Side-chain replacements in a nanobody against a Streptomyces activator domain protein

A cysteine, set among alanines and leucines and bordered by charged residues, marks a largely helical site on the target, a bacterial transcriptional activator domain-containing protein from Streptomyces.

Target sequence: MLLDDGDLDAAWREAIGRADDRQLQRLADLSRETRLVDALAVYLRLVGQLKEPTGDRVYERMARLLLDARACHRALGTEEEFTACLAALRTELKRRRKLMSILDRHGL

Starting nanobody sequence: QVQLQESGGGLVQAGGSLRLSCAASGSSGIIFRMGWYRQAPGKQRELLASIFFNDFTNYADSVKDRFTISRDNAKNTVYLQINSLKPEDTAVYYCNSKVLRRYRGLEEYWGQGTQVTVSS

Predicted structure:
Amino acid sequence: MLLDDGDLDAAWREAIGRADDRQLQRLADLSRETRLVDALAVYLRLVGQLKEPTGDRVYERMARLLLDARACHRALGTEEEFTACLAALRTELKRRRKLMSILDRHGL
Amino acid sequence: QVQLQESGGGLVQAGGSLRLSCAASGSSGIIFRMGWYRQAPGKQRELLASIFFNDFTNYADSVKDRFTISRDNAKNTVYLQINSLKPEDTAVYYCNSKVLRRYRGLEEYWGQGTQVTVSS
């Protein structure tokens, strides 16, 4: 849920609405140091889009995106909020035992 | 800054249902988390449900079988469906948001609250 674009970059908002997932992730990766909150939003959005699919490749991608999101939260000084978000994800997806194992292996 | 406006409270008989709404408006930032809390007279405010930017949700054990949080991104609105209401659910229900700002900063905002009263 994004608010009005008063303080948000309209170019980023437009890209989020139009770009595919790989392009969005590349934009976040390239912009992380200068647009930390925008990059975090992309990583979290992409994690949300991986909620329904299953499989090892999907689970490894989700773990990688979560590591990127954690790095952003750490840089923002908001790691407690990442921990809360991760806990909600683990609770909702707890029946996906392979995912839980993969998250554990990545230290998540 | 963000403004939160709750609606949908009222008087309802035990066993009934209500749908609470929280419309978010204002400028700047990403609403990282929206949450619903309640506070009964003489009790501490308690967290009931949260919904995160990536649509994952969490619930207090006391309500997880009866309450459902959801959102409509097009309306910037979060809902709390409260079913099978009991007199002990009588409280003021508050919407809360945590917002991440581009130039650093986590900010927390509260609505004014909406009264839910459950008659036996």
């Amino acid at each position: 849920m994004l608010l009005d674009d008063g303080d948000l970059d309209a170019a980023w908002r437009e890209a989020i609405g139009r770009a595919d997932d790989r392009q969005l992730q590349r934009l976040a990766d390239l912009s992380r140091e200068t647009r930390l909150v925008d990059a975090l939003a992309v990583y979290l959005r992409l994690v949300g889009q991986l909620k329904e699919p299953t499989g090892d490749r999907v689970y490894e991608r989700m773990a990688r995106l979560l590591l990127d999101a954690r790095a952003c939260h750490r840089a923002l000084g908001t790691e407690e909020e990442f921990t809360a978000c991760l806990a909600a994800l683990r609770t909702e997806l707890k029946r996906r035992r392979k995912l839980m194992s993969i998250l554990d292996r990545h230290g998540l | 800054q963000v403004q939160l406006q709750e609606s949908g409270g009222g008087l309802v008989q035990a066993g009934g249902s209500l749908r609470l709404s929280c419309a978010a408006s204002g400028s700047s930032g990403i609403i990282f988390r929206m949450g619903w809390y309640r506070q009964a007279p003489g009790k501490q405010r308690e967290l009931l449900a949260s919904i995160f930017f990536n649509d994952f949700t969490n619930y207090a054990d006391s309500v997880k079988d009866r309450f459902t949080i959801s959102r409509d991104n097009a309306k910037n609105t979060v809902y709390l469906q409260i079913n099978s209401l009991k007199p002990e659910d009588t409280a003021v229900y508050y919407c809360n948001s945590k917002v991440l700002r581009r130039y650093r900063g986590l900010e927390e905002y509260w609505g004014q609250g909406t009264q839910v009263t459950v008659s036996s």

All structures and changes in binding are computed predictions, unconfirmed by measurement. Numbering runs sequentially along each chain, without an antibody scheme.

At the start, the binder's CDR1 places I30 against target V37 and A41, and F32 against target L44, H73 and E81. CDR2 lays F52, F53 and F56 over the hydrophobic surface around the target cysteine, C85. In CDR3, K98 and R102 form salt bridges with target E81 and D38, respectively. Each step modifies the best design so far, the incumbent, and is compared with it.

1. Replacing G with Y at position 26 leaves predicted affinity about the same. Neither residue at this CDR1 position keeps a steady contact with the target, so the added ring appears to find no partner. The starting design remains the incumbent.

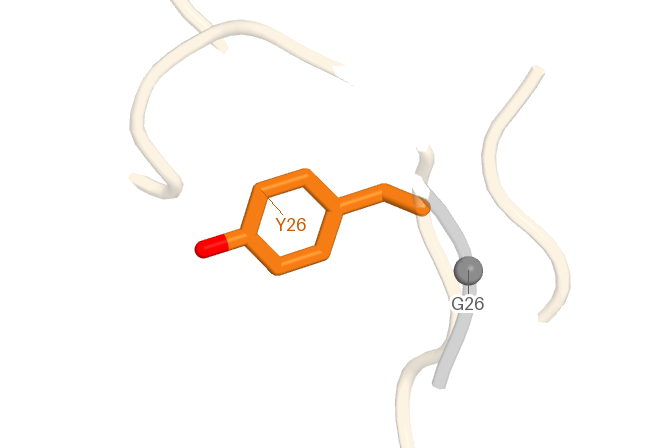
G to Y at position 26, with the old residue in gray and the new in orange; target residues, blue in the close-ups, are too distant to appear here. Each close-up shows one of several predicted models, with close polar atoms joined by dashes; the text goes by what most predictions agree on, which may be fewer bonds.

2. A variant with I to N at position 31, K to N at position 98 and L to Y at position 106 ranks far lower. In the incumbent, binder K98 and L106 lie against target E81, while I31 has no stable partner. Losing the lysine's salt bridge is a plausible cost, but the variant cannot be placed reliably and the replacements cannot be separated.

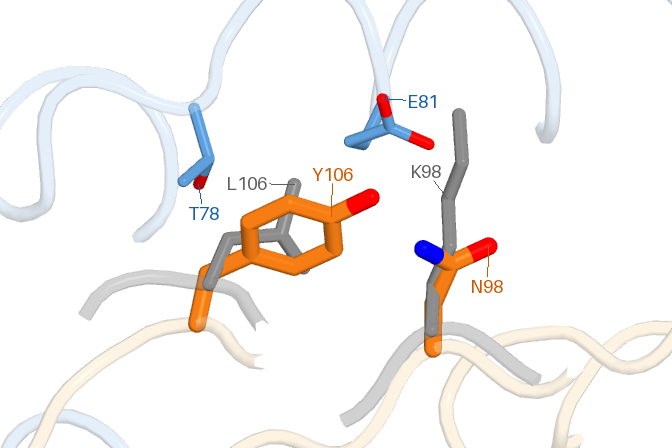
L to Y at position 106 and K to N at position 98, overlaid on the incumbent's pose beside target T78 and E81.

3. With G to F at position 26, the design scores level with the incumbent. Like tyrosine, phenylalanine makes no lasting contact here. Binder N58 settles against target A88 without evident benefit, and the glycine stays.

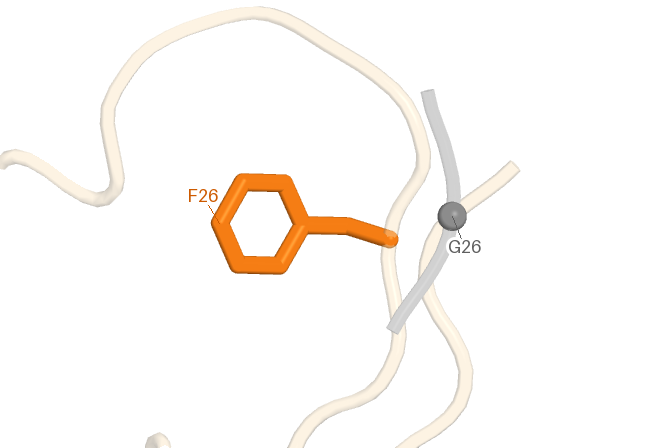
G to F at position 26, with no target residue near enough to draw.

4. Changing F to I at position 56 makes predicted affinity fall sharply. The CDR2 phenylalanine lies against target K51, A88, L89, E92 and L93, whereas the variant has no dependable binding geometry. The smaller, branched isoleucine probably cannot span this surface as the flat ring does, which suggests that hydrophobicity alone is insufficient.

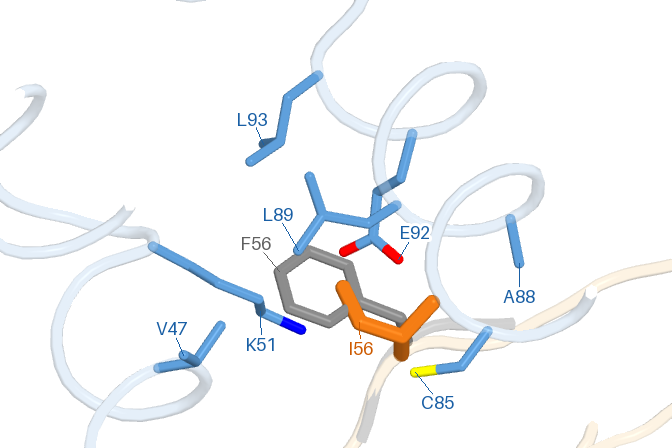
F to I at position 56, among target V47, K51, C85, A88, L89, E92 and L93.

5. Together, F to V at position 52 and N to Q at position 58 score far below the incumbent. Binder F52 covers target A84, C85 and A88, while N58 only grazes the last of these. Such small target side chains may need a large partner to reach them, although the paired replacement and an uncertain pose leave this unproven.

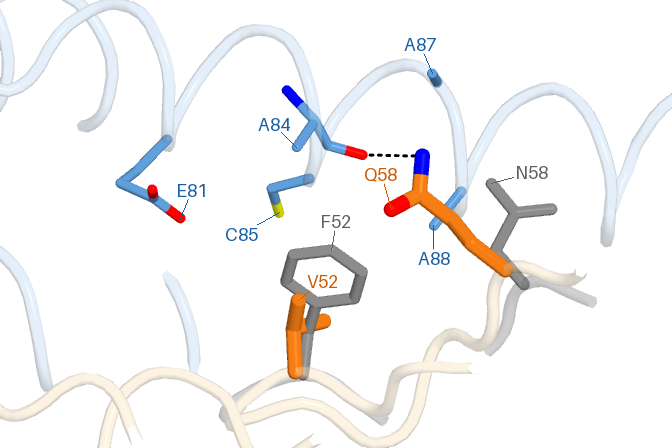
F to V at position 52 and N to Q at position 58, near target E81, A84, C85, A87 and A88.

6. The combination of I to R at position 31, D to S at position 55 and L to F at position 106 ranks lower. The pose shifts: the backbone hydrogen bond from binder position 55 to target K51 fades to a marginal contact, and position 106 moves from target E81 to H73 and T78. Binder R31 finds no steady partner, and I30 leaves target V37. A new salt bridge between binder R102 and target D9 apparently fails to compensate.

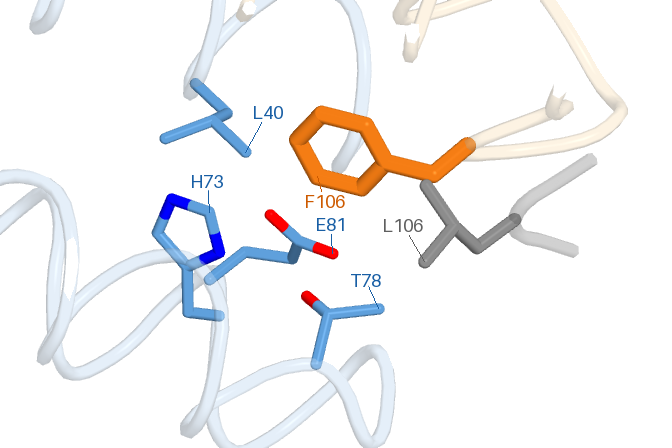
L to F at position 106, with target L40, H73, T78 and E81.

7. When I to S at position 30, I to V at position 31 and N to D at position 54 are combined, predicted affinity falls steeply. No reliable pose emerges, so only the old contacts offer clues. Serine would remove hydrophobic cover from target V37 and A41, and aspartate would put a charge against target L44. Either could be costly.

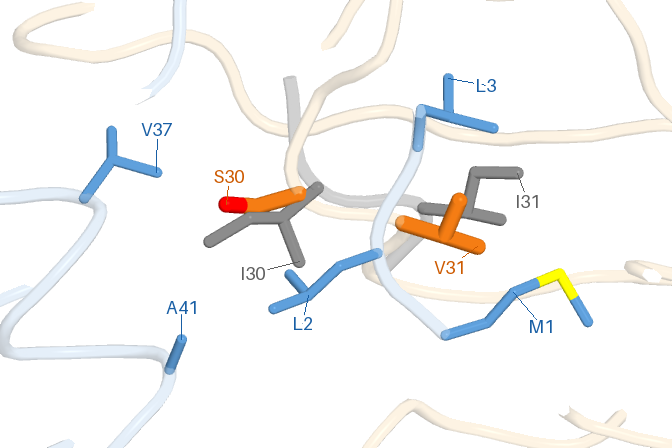
I to S at position 30 and I to V at position 31, overlaid on the incumbent's pose near target M1, L2, L3, V37 and A41.

8. Replacing F with H at position 32 makes predicted affinity rise greatly. The CDR1 histidine keeps the contacts with target H73 and E81 but gives up the one with L44. A ring that can form hydrogen bonds plausibly suits these polar neighbours better than a hydrocarbon ring does. This variant becomes the incumbent.

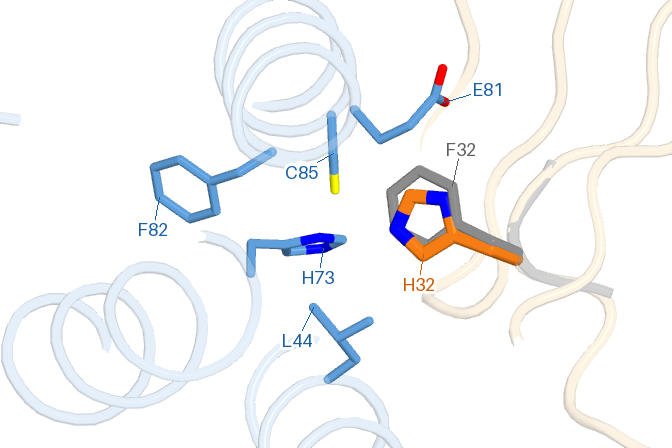
F to H at position 32, surrounded by target L44, H73, E81, F82 and C85.

9. The replacement of F with Y at position 52 scores below the new incumbent. Both rings rest on target A84, C85 and A88, so the contacts do not explain the difference. The added hydroxyl may be poorly accommodated on this largely nonpolar patch.

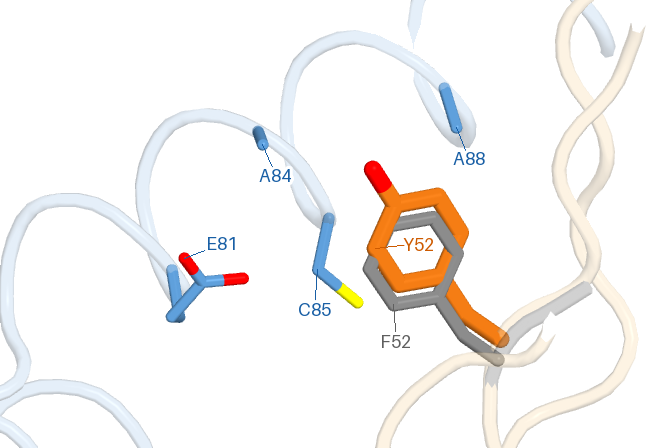
F to Y at position 52, facing target E81, A84, C85 and A88.

10. Pairing F to W at position 52 with R to H at position 104 also ranks lower. Tryptophan covers the same target residues as phenylalanine, and position 104 has no steady contact in either form. Binder L100 loses target V37, hinting that the larger ring disturbs the fit elsewhere, though its effect is not isolated.

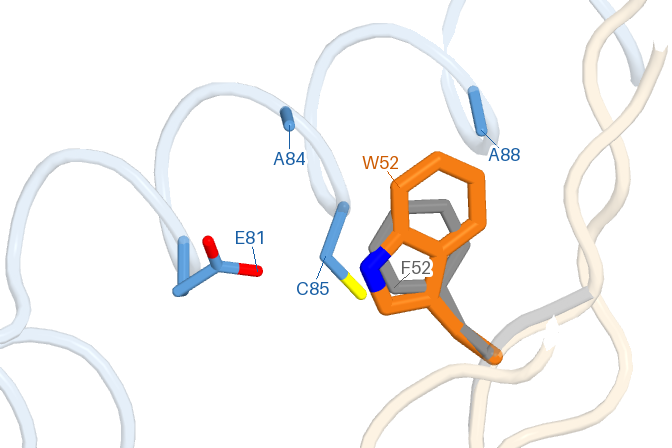
F to W at position 52, facing target E81, A84, C85 and A88.

11. After S to N at position 28, predicted affinity is essentially unchanged. In the incumbent's model, this CDR1 serine touches target D7 and forms a hydrogen bond with it. Asparagine keeps neither interaction, suggesting that they contribute little, and the incumbent stands.

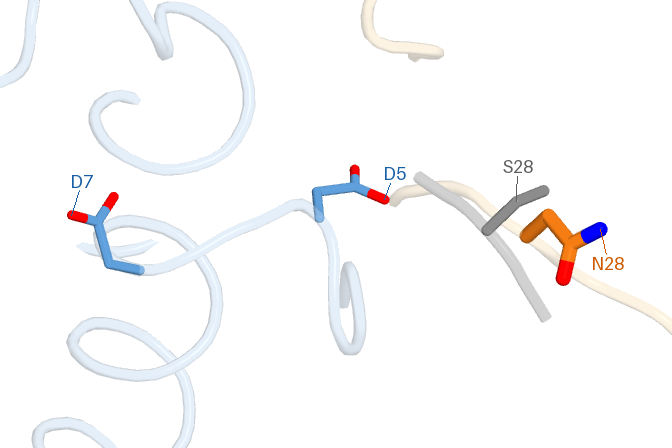
S to N at position 28, near target D5 and D7.

12. A design carrying F to L at position 53, N to T at position 54 and R to S at position 104 ranks higher. Leucine keeps target A41 and L44 and adds R45. Threonine extends from target L44 to V47 and C85, a nonpolar patch that may suit its methyl group. Binder N58 also meets target A88, while position 104 stays unengaged. The contacts point to CDR2 without singling out a replacement, and all three are carried forward.

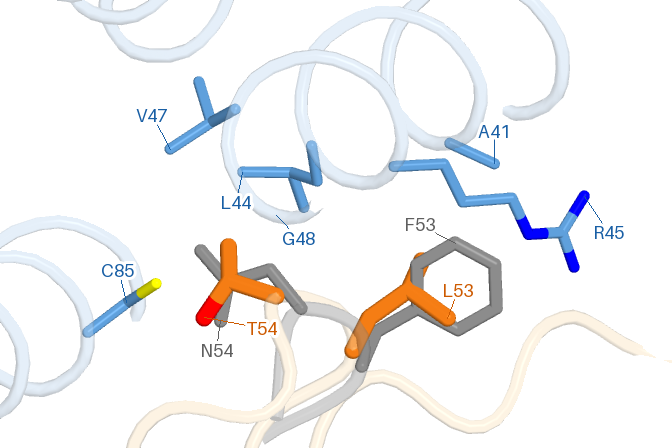
F to L at position 53 and N to T at position 54, with target A41, L44, R45, V47, G48 and C85.

13. With T to V at position 54, T to S at position 57 and K to R at position 98, predicted affinity falls markedly. Valine keeps threonine's neighbours, but serine loses the backbone hydrogen bond to target E92. Arginine retains the salt bridge to target E81, now joined by binder R33, without the lysine's close packing. Binder H32 loses a hydrogen bond that it makes to target H73 in the incumbent, and binder L53 leaves target R45. The cost may be spread across these losses.

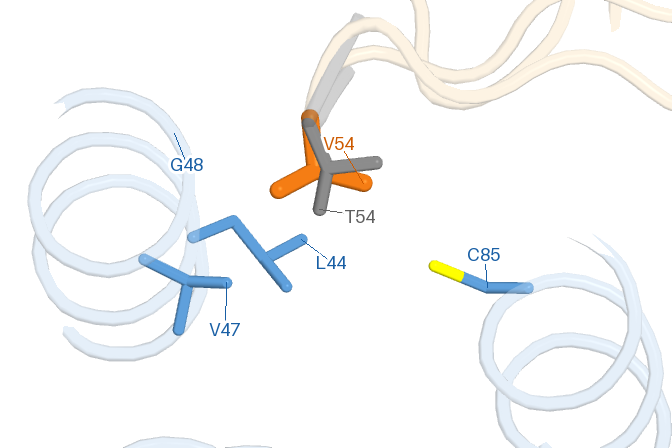
T to V at position 54, beside target L44, V47, G48 and C85.

14. Combining S to I at position 28 with L to I at position 53 scores above the incumbent. Position 28 has no steady contact in either model, and position 53 still meets target A41, L44 and R45. Binder L100 gains target L40, which may reflect better seating, but the contacts do not reveal which replacement helps. Both pass into the incumbent.

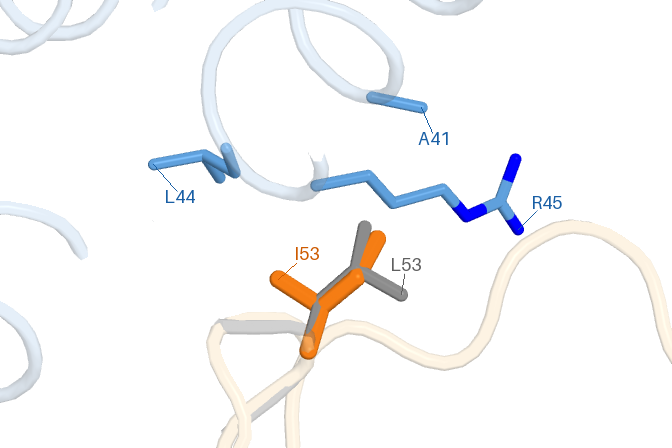
L to I at position 53, against target A41, L44 and R45.

15. The variant with T to D at position 54, N to D at position 58 and R to G at position 102 ranks much lower. Its placement is uncertain. In the incumbent's pose, the carboxylates would face target L44, V47, C85 and A88, where shedding water is probably expensive. Glycine would also remove the arginine's salt bridge to target D9 and its packing against target R35.

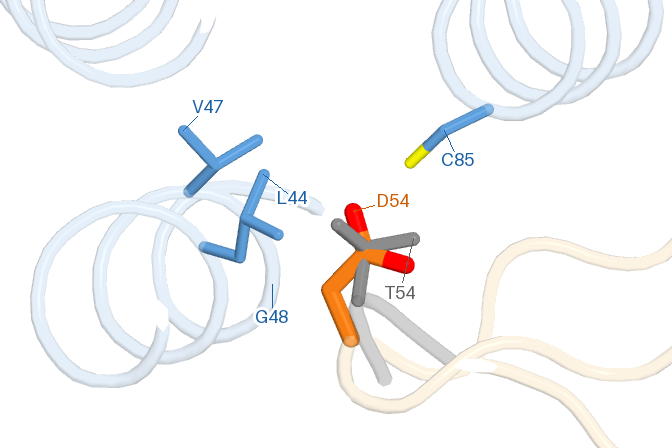
T to D at position 54, overlaid on the incumbent's pose beside target L44, V47, G48 and C85.

16. Changing R to G at position 33 and K to R at position 98 leaves the ranking much as it was. Binder R33 only brushes target E81, and R98 preserves both the packing and the salt bridge there, although binder L106 loses target T78. Arginine thus seems acceptable at 98 in this context, making it a less likely sole cause of the fall in step 13. Neither replacement is kept.

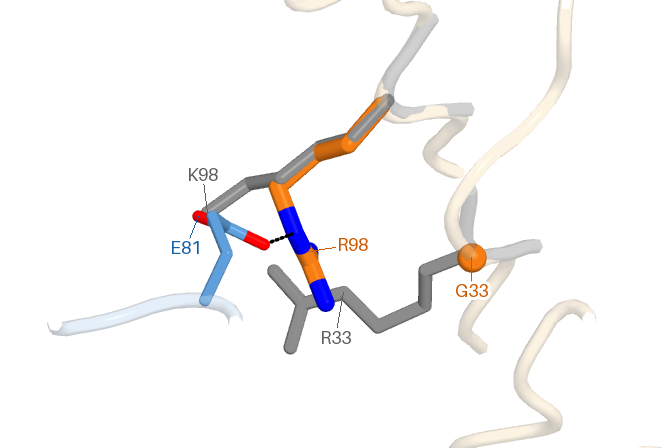
K to R at position 98 and R to G at position 33, with target E81.

17. The replacement of R with K at position 102 scores on a par with the incumbent. Lysine loses the salt bridge to target D9 and the packing against target R35, while remaining near the latter's positive charge. These CDR3 contacts appear to add little on balance. The arginine stays.

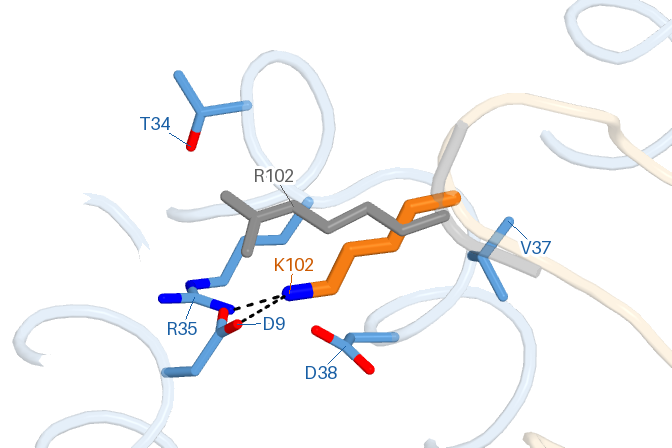
R to K at position 102, near target D9, T34, R35, V37 and D38.

18. Together, T to V at position 54 and F to Y at position 56 bring a large fall in predicted affinity. Both positions keep their target neighbours, but binder T57 loses a hydrogen bond to target E92. Valine at 54 also features in step 13, so the threonine hydroxyl may matter. Equally, the tyrosine hydroxyl may disturb the fit near target E92, and neither replacement is tested alone.

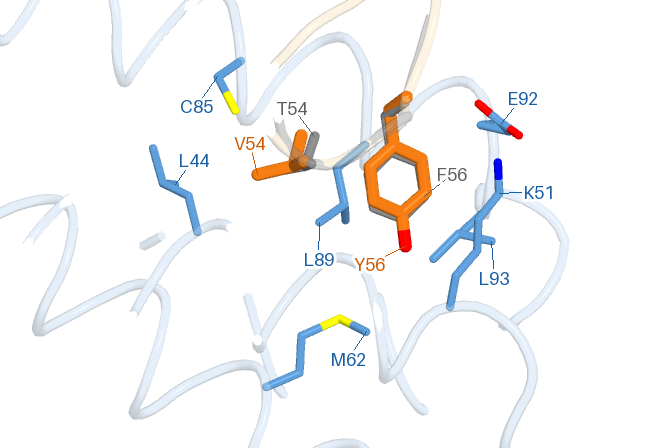
F to Y at position 56 and T to V at position 54, among target L44, K51, M62, C85, L89, E92 and L93.

19. With L to M at position 100 and R to Y at position 101, predicted affinity holds about steady. Methionine covers target V37 and L40 as leucine does, consistent with their similar size and hydrophobicity. Either residue at 101 only skims target V37. The incumbent is retained.

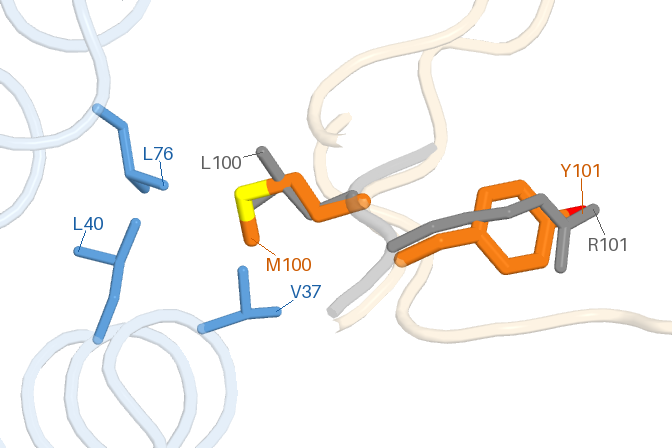
L to M at position 100 and R to Y at position 101, with target V37, L40 and L76.

The best design overall comes from step 14. It ranks far higher than the start and has a confidently predicted interface. It carries S to I at position 28, F to H at position 32, F to I at position 53, N to T at position 54 and R to S at position 104.

Final sequence: QVQLQESGGGLVQAGGSLRLSCAASGSIGIIHRMGWYRQAPGKQRELLASIFITDFTNYADSVKDRFTISRDNAKNTVYLQINSLKPEDTAVYYCNSKVLRRYSGLEEYWGQGTQVTVSS

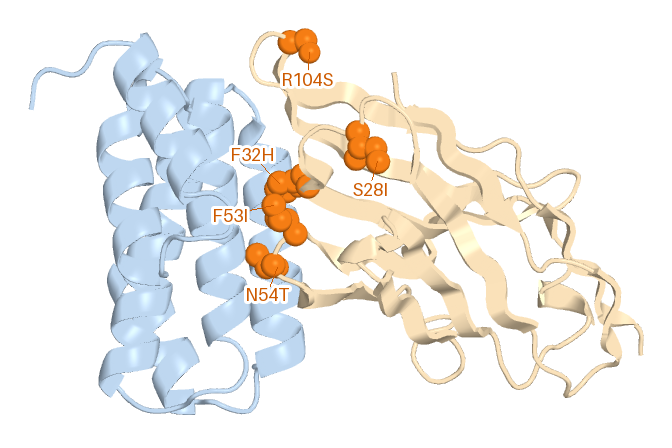
The final complex, with the target in pale blue, the binder in pale orange and the side chains that differ from the start as orange spheres.

Against this target, the predictions favor a closely fitted, largely hydrophobic CDR2. Binder F52 covers target A84, C85 and A88, while F56 spans the surface between target K51 and L93. Isoleucine at 53 and threonine at 54 suit the area around target L44, although each arrives with other replacements. Backbone hydrogen bonds from binder positions 55 and 57 to target K51 and E92 appear worth preserving.

Beside target H73 and E81, the preference turns polar. Histidine at binder position 32 gives the clearest single gain in predicted affinity, and lysine or arginine at 98 supplies the countercharge to target E81. Hydrophobic side chains at binder positions 30 and 100 cover target V37, while positions 26, 101 and 102 show some tolerance. The predictions argue against replacing either CDR2 phenylalanine, even with a similar residue, and, less certainly, against valine at 54 or acidic side chains at 54 and 58, which face nonpolar parts of the target.